User: A tryptophan sits on a strand of my target, a STAS domain-containing protein from Enterobacterales, with a helix forming the other part of the site. The binder is a nanobody, numbered sequentially along its chain.

Target: MSDQLRWELKAEQLCLIGELERETLLPLWQQRELVMERVESIDVSALERVDSGGLALLVHLRQIAIRHGRKPRFTGINDKLNSLIALYNLQKIISSSD

Starting nanobody: QVQLQESGGGLVQAGGSLRLSCAASGTIFNIYLMGWYRQAPGKQREWVAGILSSGRTGYADFVKGRFTISRDNAKNTVFLQMNSLKPEDTAVYYCNRNDGSPNSSDSPWGKGTQVTVSS

A model of the two together, with the target as the first chain:
């Protein structure tokens, strides 16, 4: 069975693994409120592909964390993902903390 | 390490009820997020319900109101009470501790428990 999107929830860090795309994101979208209950950082270093639907999901995950009073961090943004973020003018939203 | 055993499935008429159990064995059970998933033939595994160690729950839209997830941390067990069953609920049901992803090949999936709902 092909694994398209996986994630690991380690206390306050959410690690996203594989492909985060329109075709793969639904399981995480469905569980987003439970998954994000305590998350303070989202590690995207193991994402191999991300499309515009995947970027939209990341924005929503950030908003959930903010609703819970947190300052969410994205870690491990590679050059390919950074270029996509810039293409959609999301640099203020999807950025490393600090 | 932690091994999960699903049980409680069976054949039931539409409108009926079943209670599924997920027992953890091996290393001490202390899992923050547990979930129930299901897979019908030819379809991808899909999330049904989840429960945090705090007791907070979540449900997929298609099952909300009919199913109730619960957990007994002292017994390392998670349950899924399934009421008002429909033929479309026919599937193998799995529990999982790791990342909650139905697509992960690295998560230890058990054999599951077959639920068959007849009209």
């Amino acid at each position: 069975m092909s694994d398209q999107l996986r994630w690991e929830l380690k206390a306050e860090q959410l690690c996203l693994i594989g492909e985060l795309e329109r075709e793969t994101l639904l399981p995480l979208w469905q569980q987003r409120e439970l998954v994000m209950e305590r998350v303070e950082s989202i590690d995207v270093s193991a994402l191999e592909r991300v499309d515009s639907g995947g970027l939209a999901l990341l924005v929503h995950l950030r908003q959930i964390a903010i609703r819970h009073g947190r300052k969410p961090r994205f870690t491990g943004i590679n050059d390919k993902l950074n270029s996509l973020i810039a293409l959609y003018n999301l640099q203020k939203i999807i950025s490393s903390s600090d | 390490q932690v091994q999960l055993q699903e049980s409680g499935g069976g054949l039931v008429q539409a409108g009926g009820s079943l209670r599924l159990s997920c027992a953890a064995s091996g290393t001490i059970f202390n899992i923050y997020l547990m979930g129930w998933y299901r897979q019908a033939p030819g379809k991808q595994r899909e999330w049904v319900a989840g429960i945090l160690s705090s007791g907070r729950t979540g449900y997929a839209d298609f099952v909300k109101g009919r199913f109730t997830i619960s957990r007994d941390n002292a017994k390392n067990t998670v349950f899924l009470q399934m009421n008002s069953l429909k033929p479309e609920d026919t599937a193998v049901y799995y529990c999982n501790r790791n990342d909650g992803s139905p697509n992960s090949s690295d998560s230890p999936w058990g054999k599951g428990t077959q639920v068959t709902v007849s009209s």

How do they meet?

Advisor: The binder's CDR3 lies against the target strand carrying that tryptophan, W7. Binder residues L33, W47, L52 and R56 meet the target's helix at Q30, Q31, L34 and E37. All structures and outcomes here come from prediction, so real binding may differ.

User: Each step mutates the current lead, initially the starting nanobody. Which binds more strongly, that or an R56N, S101R variant?

Advisor: The starting design, by prediction. In CDR2, N56 trades a salt bridge with the target's E37 for a hydrogen bond and leaves L34. In CDR3, R101 gives up target L5 and W7 and reaches Q4 as the pose shifts. Either mutation could be responsible.

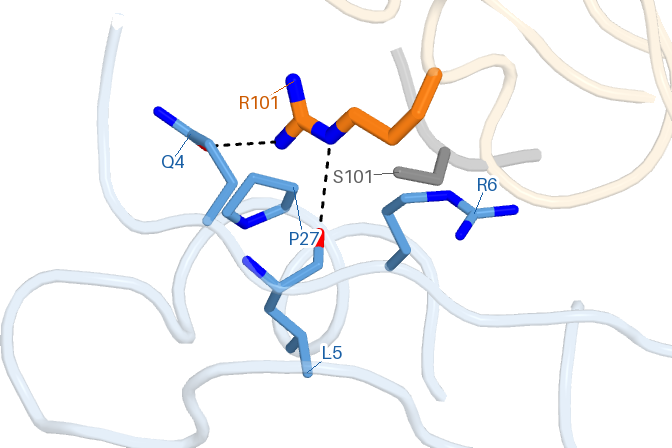
S101R near target Q4, L5, R6 and P27, with the old side chain gray, the new one orange and target residues blue. Dashes in these pictures mark polar contacts in a single prediction; the text follows the consensus of the predictions, so the two can differ.

User: Do S104A and S105T loosen the binder's hold?

Advisor: No, the predicted hold is about the same. Both CDR3 serines only graze the target's R6, and their replacements make no lasting contact, so little seems at stake.

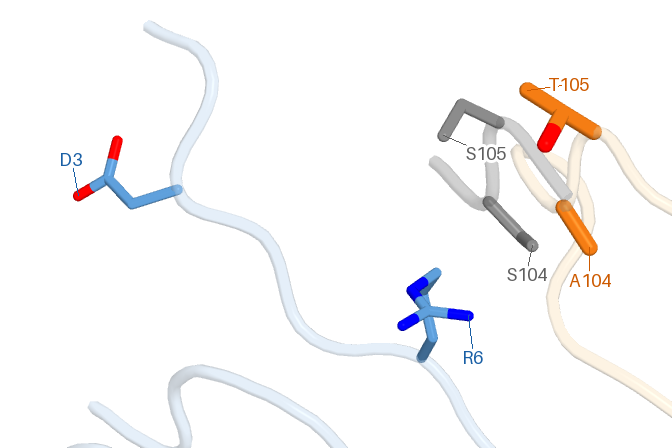
S104A and S105T with target D3 and R6.

User: True or false: R56Y with S105D binds less tightly than the current lead.

Advisor: False; computed binding is roughly equal. Y56 rests against target L34 and E37 without the salt bridge, and D105 has no stable contact. CDR3 gains hydrogen bonds involving target W7, which may offset the loss. The starting design stays.

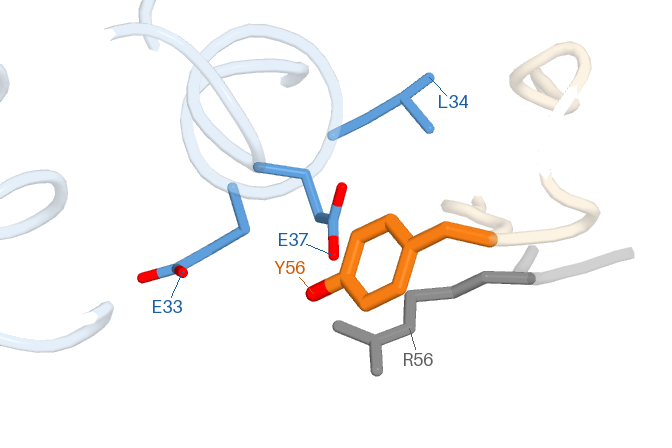
R56Y beside target E33, L34 and E37.

User: Would Y32R with L52R be a setback?

Advisor: Yes, modelled binding worsens. In CDR1, Y32 lies against target L9 and R38, whereas R32 merely brushes A11. R52 forms a salt bridge with target E37, but the binder's R56 loses its own, so the bridge just changes hands.

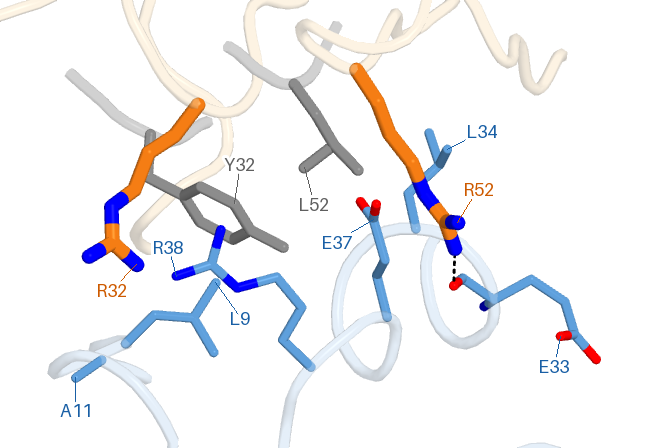
L52R and Y32R among target L9, A11, E33, L34, E37 and R38.

User: Is D99G with N103S likely to gain or lose affinity?

Advisor: It is predicted to gain, and becomes the current lead. G99 leaves target W7 and E8 for a backbone hydrogen bond with Q31, while S103 settles against R6, which N103 did not. The binder's N98 now bonds to W7, its Y37 bonds to Q31, and its L33 reaches V35. Glycine may let CDR3 seat better, though the mutations share the credit.

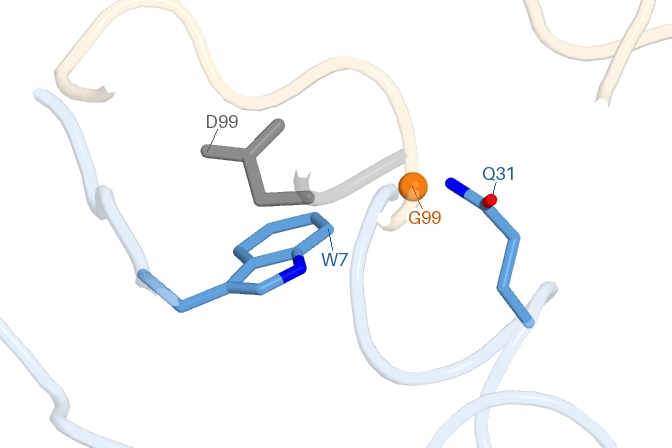
D99G with target W7 and Q31.

User: Rank N98D plus S101G against the current lead.

Advisor: They look equivalent in the prediction, so the lead stays. Position 98 moves from target W7 to a backbone pairing with L9. G101 loses the serine's hydrogen bond to W7, and the recent V35 and R6 contacts go too. Gains and losses may cancel.

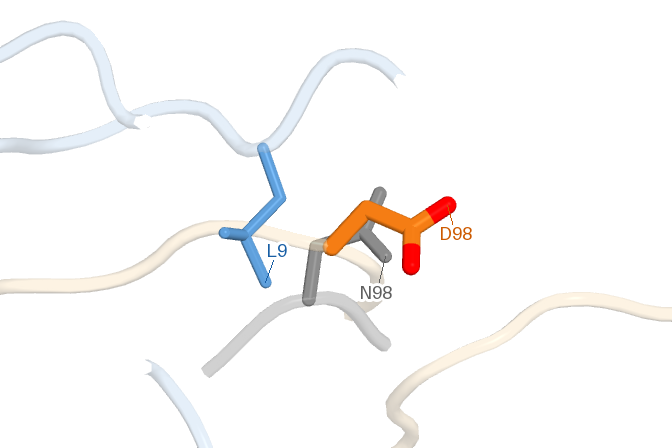
N98D beside target L9.

User: Does Y32F with S101R reduce the hold?

Advisor: Yes, the predicted hold weakens. F32 moves from target L9 and R38 to K10, and R101 leaves W7 for Q4 and the backbone of L5. The pose shifts, and the binder's G99 loses its bond to Q31. The long arginine may be pulling the loop out of place.

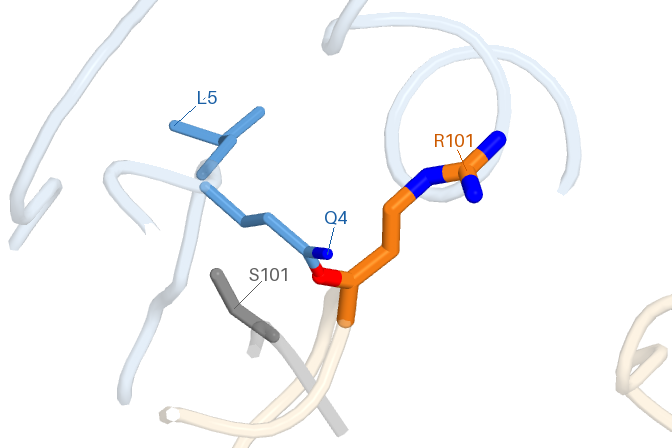
S101R with target Q4 and L5.

User: True or false: I51E with S104I binds less tightly.

Advisor: True, as modelled. CDR2's I51 only skims target L34, and E51 has no consistent contact. I104 picks up target R6 while the binder's S103 loses it. Position 51 usually faces a nanobody's core, where a charge could be costly, but that is inference.

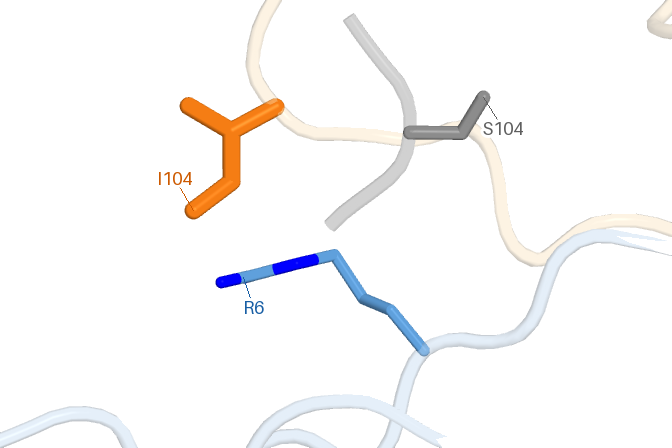
S104I beside target R6.

User: Would G58A with G99D set the binder back?

Advisor: Yes, binding is expected to worsen. A58 in CDR2 gains contact with target L34, but D99 abandons Q31 for L9. The binder's Y37 loses its bond to Q31, and its S101 the bond to W7. Restoring a side chain at 99 plausibly unsettles the loop.

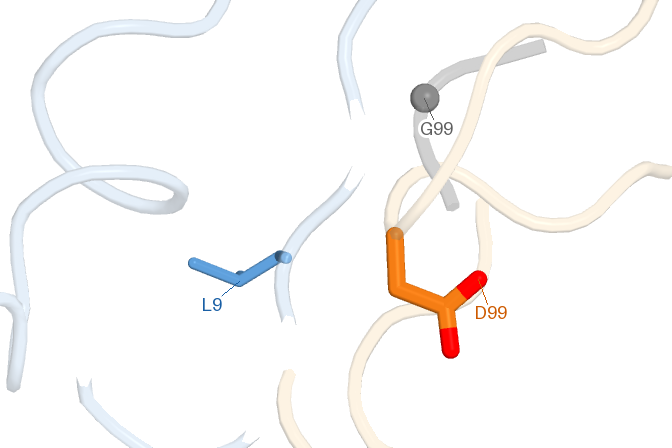
G99D beside target L9.

User: Should L52N with N98D gain or lose affinity?

Advisor: It should gain, by prediction, and both mutations carry forward. Where L52 simply leaned on target L34 and E37, N52 hydrogen bonds to L34's backbone and to E37. D98 lies against target W7 and E8 and bonds to L9's backbone. The pose shifts: binder S54 bonds to E37, G99 pairs with W7's backbone, and Y32 lets go of L9 and R38. Short polar side chains seem to suit these exposed backbone groups.

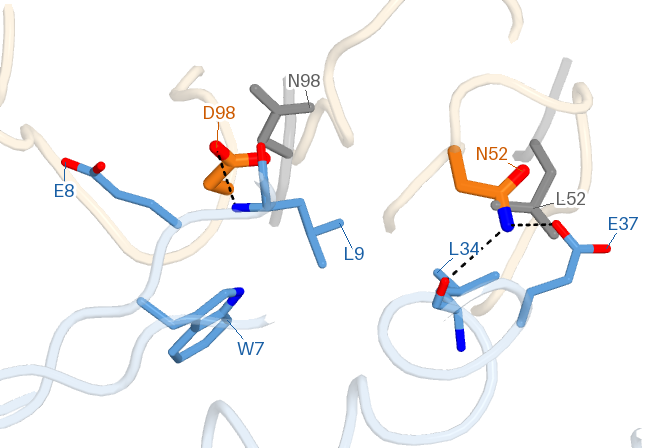
N98D and L52N with target W7, E8, L9, L34 and E37.

User: Which binds more strongly, D98N with S101D or the current lead?

Advisor: The current lead is predicted to. N98 loses the bond to target L9 and only grazes the strand. Position 101 stays marginal, brushing Q4 instead of R6. Aspartate may be the better hydrogen bond acceptor at 98, though D101 could also contribute.

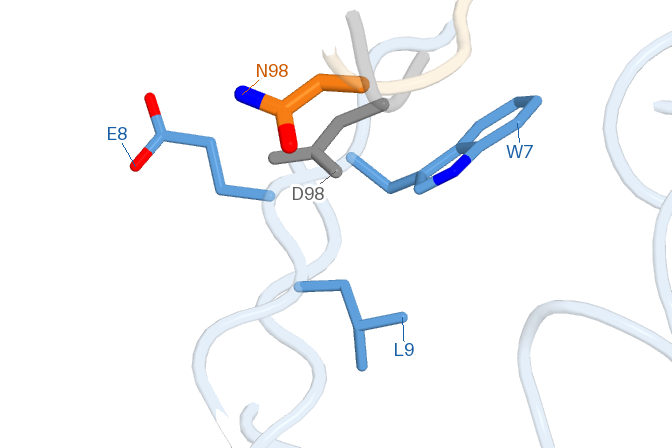
D98N beside target W7, E8 and L9.

User: Do D98L and G99D weaken the hold?

Advisor: Yes, the computed hold is far weaker. Leucine's side chain cannot hydrogen bond to target L9, and D99 loses glycine's backbone pairing with W7, resting on L9 instead. The pose shifts, and the damage reaches the helix, where binder Y37 and N52 lose their bonds to Q31 and L34.

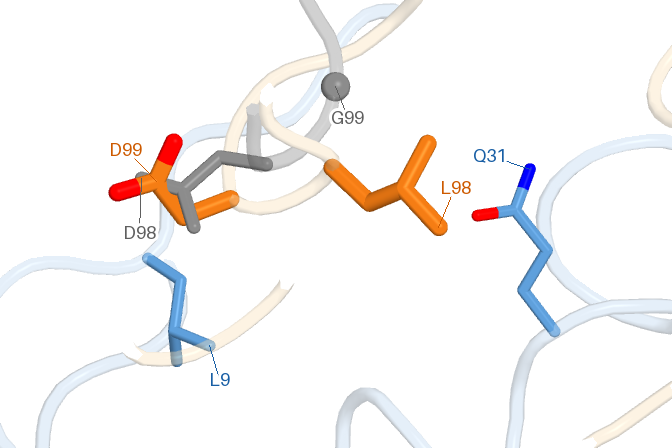
G99D and D98L with target L9 and Q31.

User: True or false: G50E with D98E binds less tightly.

Advisor: True, far less tightly in the prediction, with no reliable placement on the target. G50 in CDR2 sits just by target L34, so glutamate may not fit, and E98 lengthens a side chain that was bonded to L9. Without a trustworthy structure, both explanations are tentative.

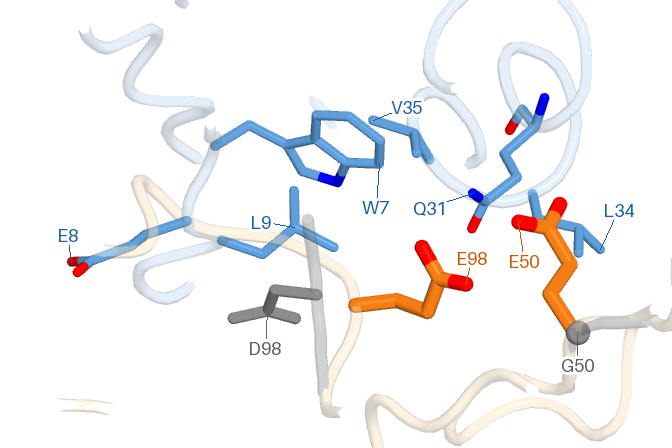
D98E and G50E overlaid on the earlier pose, with target W7, E8, L9, Q31, L34 and V35.

User: Would S54I be a move backward?

Advisor: More like standing still, as modelled. This CDR2 position swaps a hydrogen bond with target E37 for packing against it, so the bond looks replaceable. The lead keeps serine.

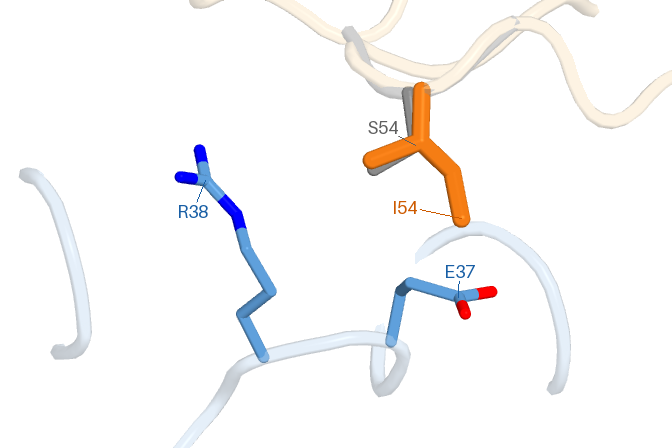
S54I beside target E37 and R38.

User: Assess D98E with S101R: is affinity gained or lost?

Advisor: Lost, according to the prediction. E98 still touches target W7 but bonds to Q31 instead of L9, while R101 makes a backbone hydrogen bond with R6. Glutamate keeps the charge, so length may matter at 98, although the arginine clouds the comparison.

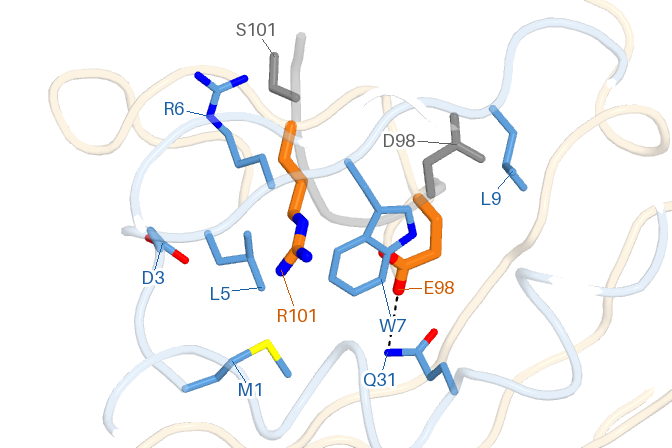
D98E and S101R among target M1, D3, L5, R6, W7, L9 and Q31.

User: Rank S101G against the current lead.

Advisor: The variant appears stronger in the prediction and takes over as lead. S101 hardly meets target R6, whereas G101 pairs backbone to backbone with W7. The gain comes despite the binder's D98 nearing the like-charged target E8. Glycine's flexibility probably helps the loop follow the strand. It brought no net gain earlier alongside N98D, when 52 was still leucine, so context seems to matter.

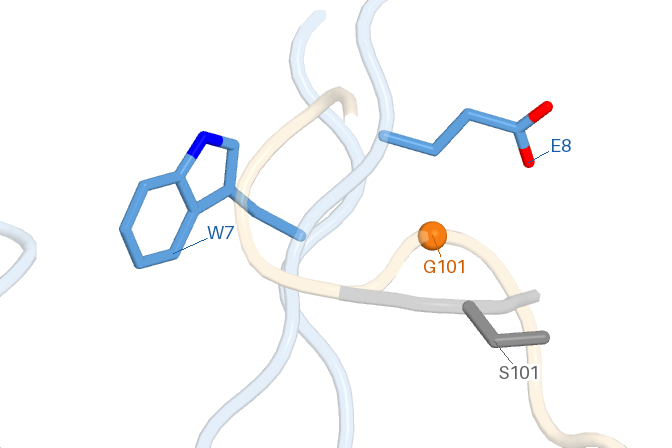
S101G with target W7 and E8.

User: Does F29S with S105N reduce the hold?

Advisor: Yes, the modelled hold drops. Neither position, in CDR1 or CDR3, keeps contact with the target before or after, so direct contacts don't explain it. Elsewhere, binder R97 loses a salt bridge with target E8, and N52 no longer rests on L34. F29 may support the binder's own loop structure.

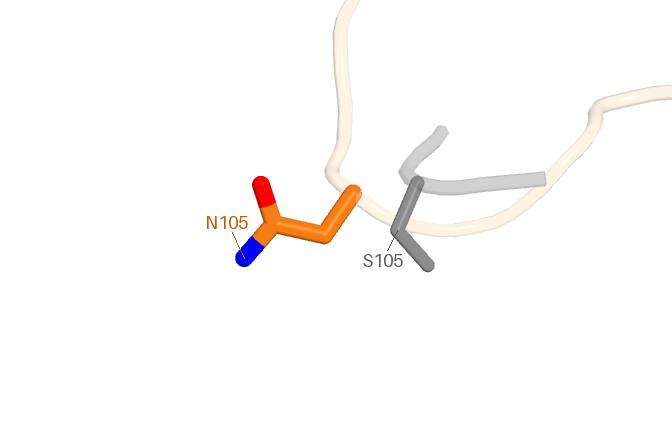
S105N, with no target residue near enough to show.

User: True or false: G58R with P102V binds less tightly.

Advisor: True; predicted binding is far weaker, and no dependable pose emerges. G58 lies at the edge of target L34, where arginine may be too bulky. P102 rests on target E8, and its ring may shape CDR3 in a way valine cannot. Either could be the cause.

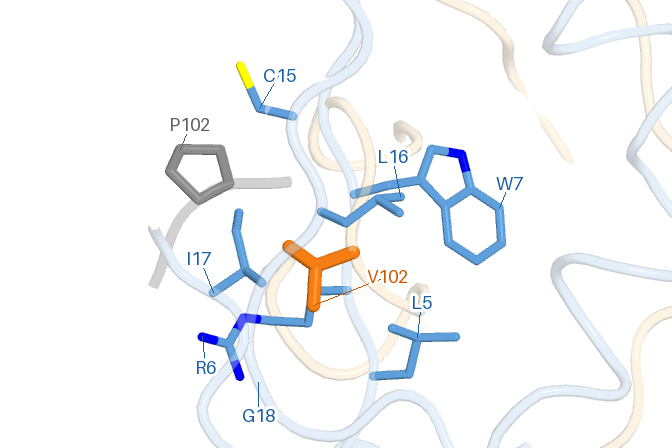
P102V overlaid on the earlier pose, with target L5, R6, W7, C15, L16, I17 and G18.

User: Would G50V be a setback?

Advisor: Yes, a large one by prediction, with no credible docked arrangement. Here the mutation acts alone. G50 only skirts target L34, yet both valine and, in a pair, glutamate fare badly, suggesting there is little room for a side chain.

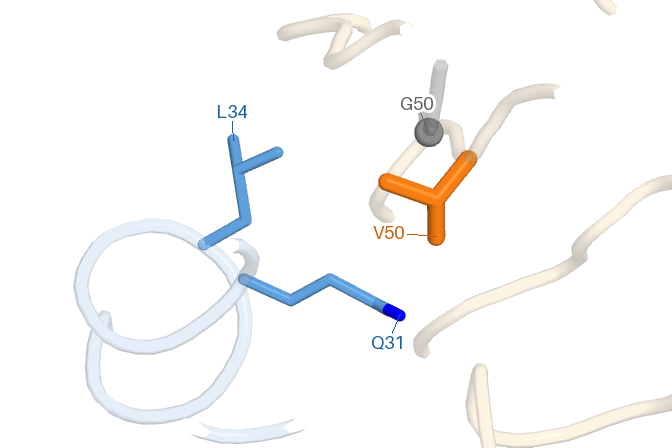
G50V beside target Q31 and L34.

User: Which design is best overall?

Advisor: The one carrying L52N, N98D, D99G, S101G and N103S, predicted to bind far better than the start, with a confidently modelled interface.

Its sequence: QVQLQESGGGLVQAGGSLRLSCAASGTIFNIYLMGWYRQAPGKQREWVAGINSSGRTGYADFVKGRFTISRDNAKNTVFLQMNSLKPEDTAVYYCNRDGGGPSSSDSPWGKGTQVTVSS

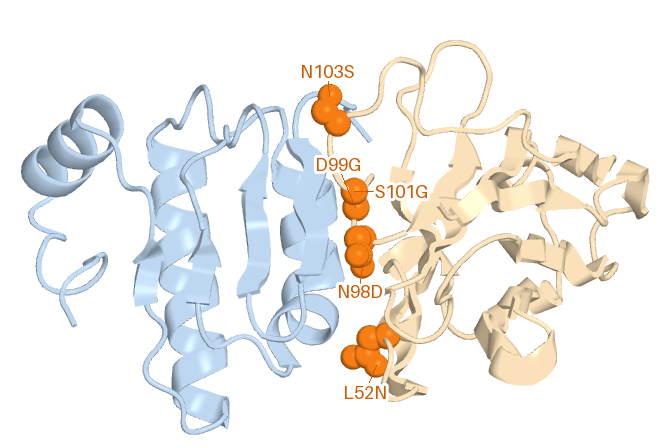
The final complex, target pale blue and binder pale orange, with side chains that differ from the start as orange spheres.

User: What does this target want from a binder?

Advisor: The predictions favor a CDR3 that follows the target's strand closely. Glycines at binder positions 99 and 101 pair with W7's backbone, a short aspartate at 98 lies against E8 and L9, and R97 and P102 meet E8 through a salt bridge and packing.

At the target's helix, they favor a short polar N52 bonding to L34's backbone and E37, with hydrophobic L33 against L34 and V35. The binder's framework contributes too, with Y37 and W47 at target Q31 and R45 and W109 at D3, though no step varies these. Binder positions 54, 56 and 105 tolerate some substitutions.

The predictions argue most clearly against a side chain at binder position 50. From paired mutations, and so less certainly, they also disfavor aspartate at 99, leucine or glutamate at 98, charged residues at 101, arginine at 58, and replacing F29, I51 or P102.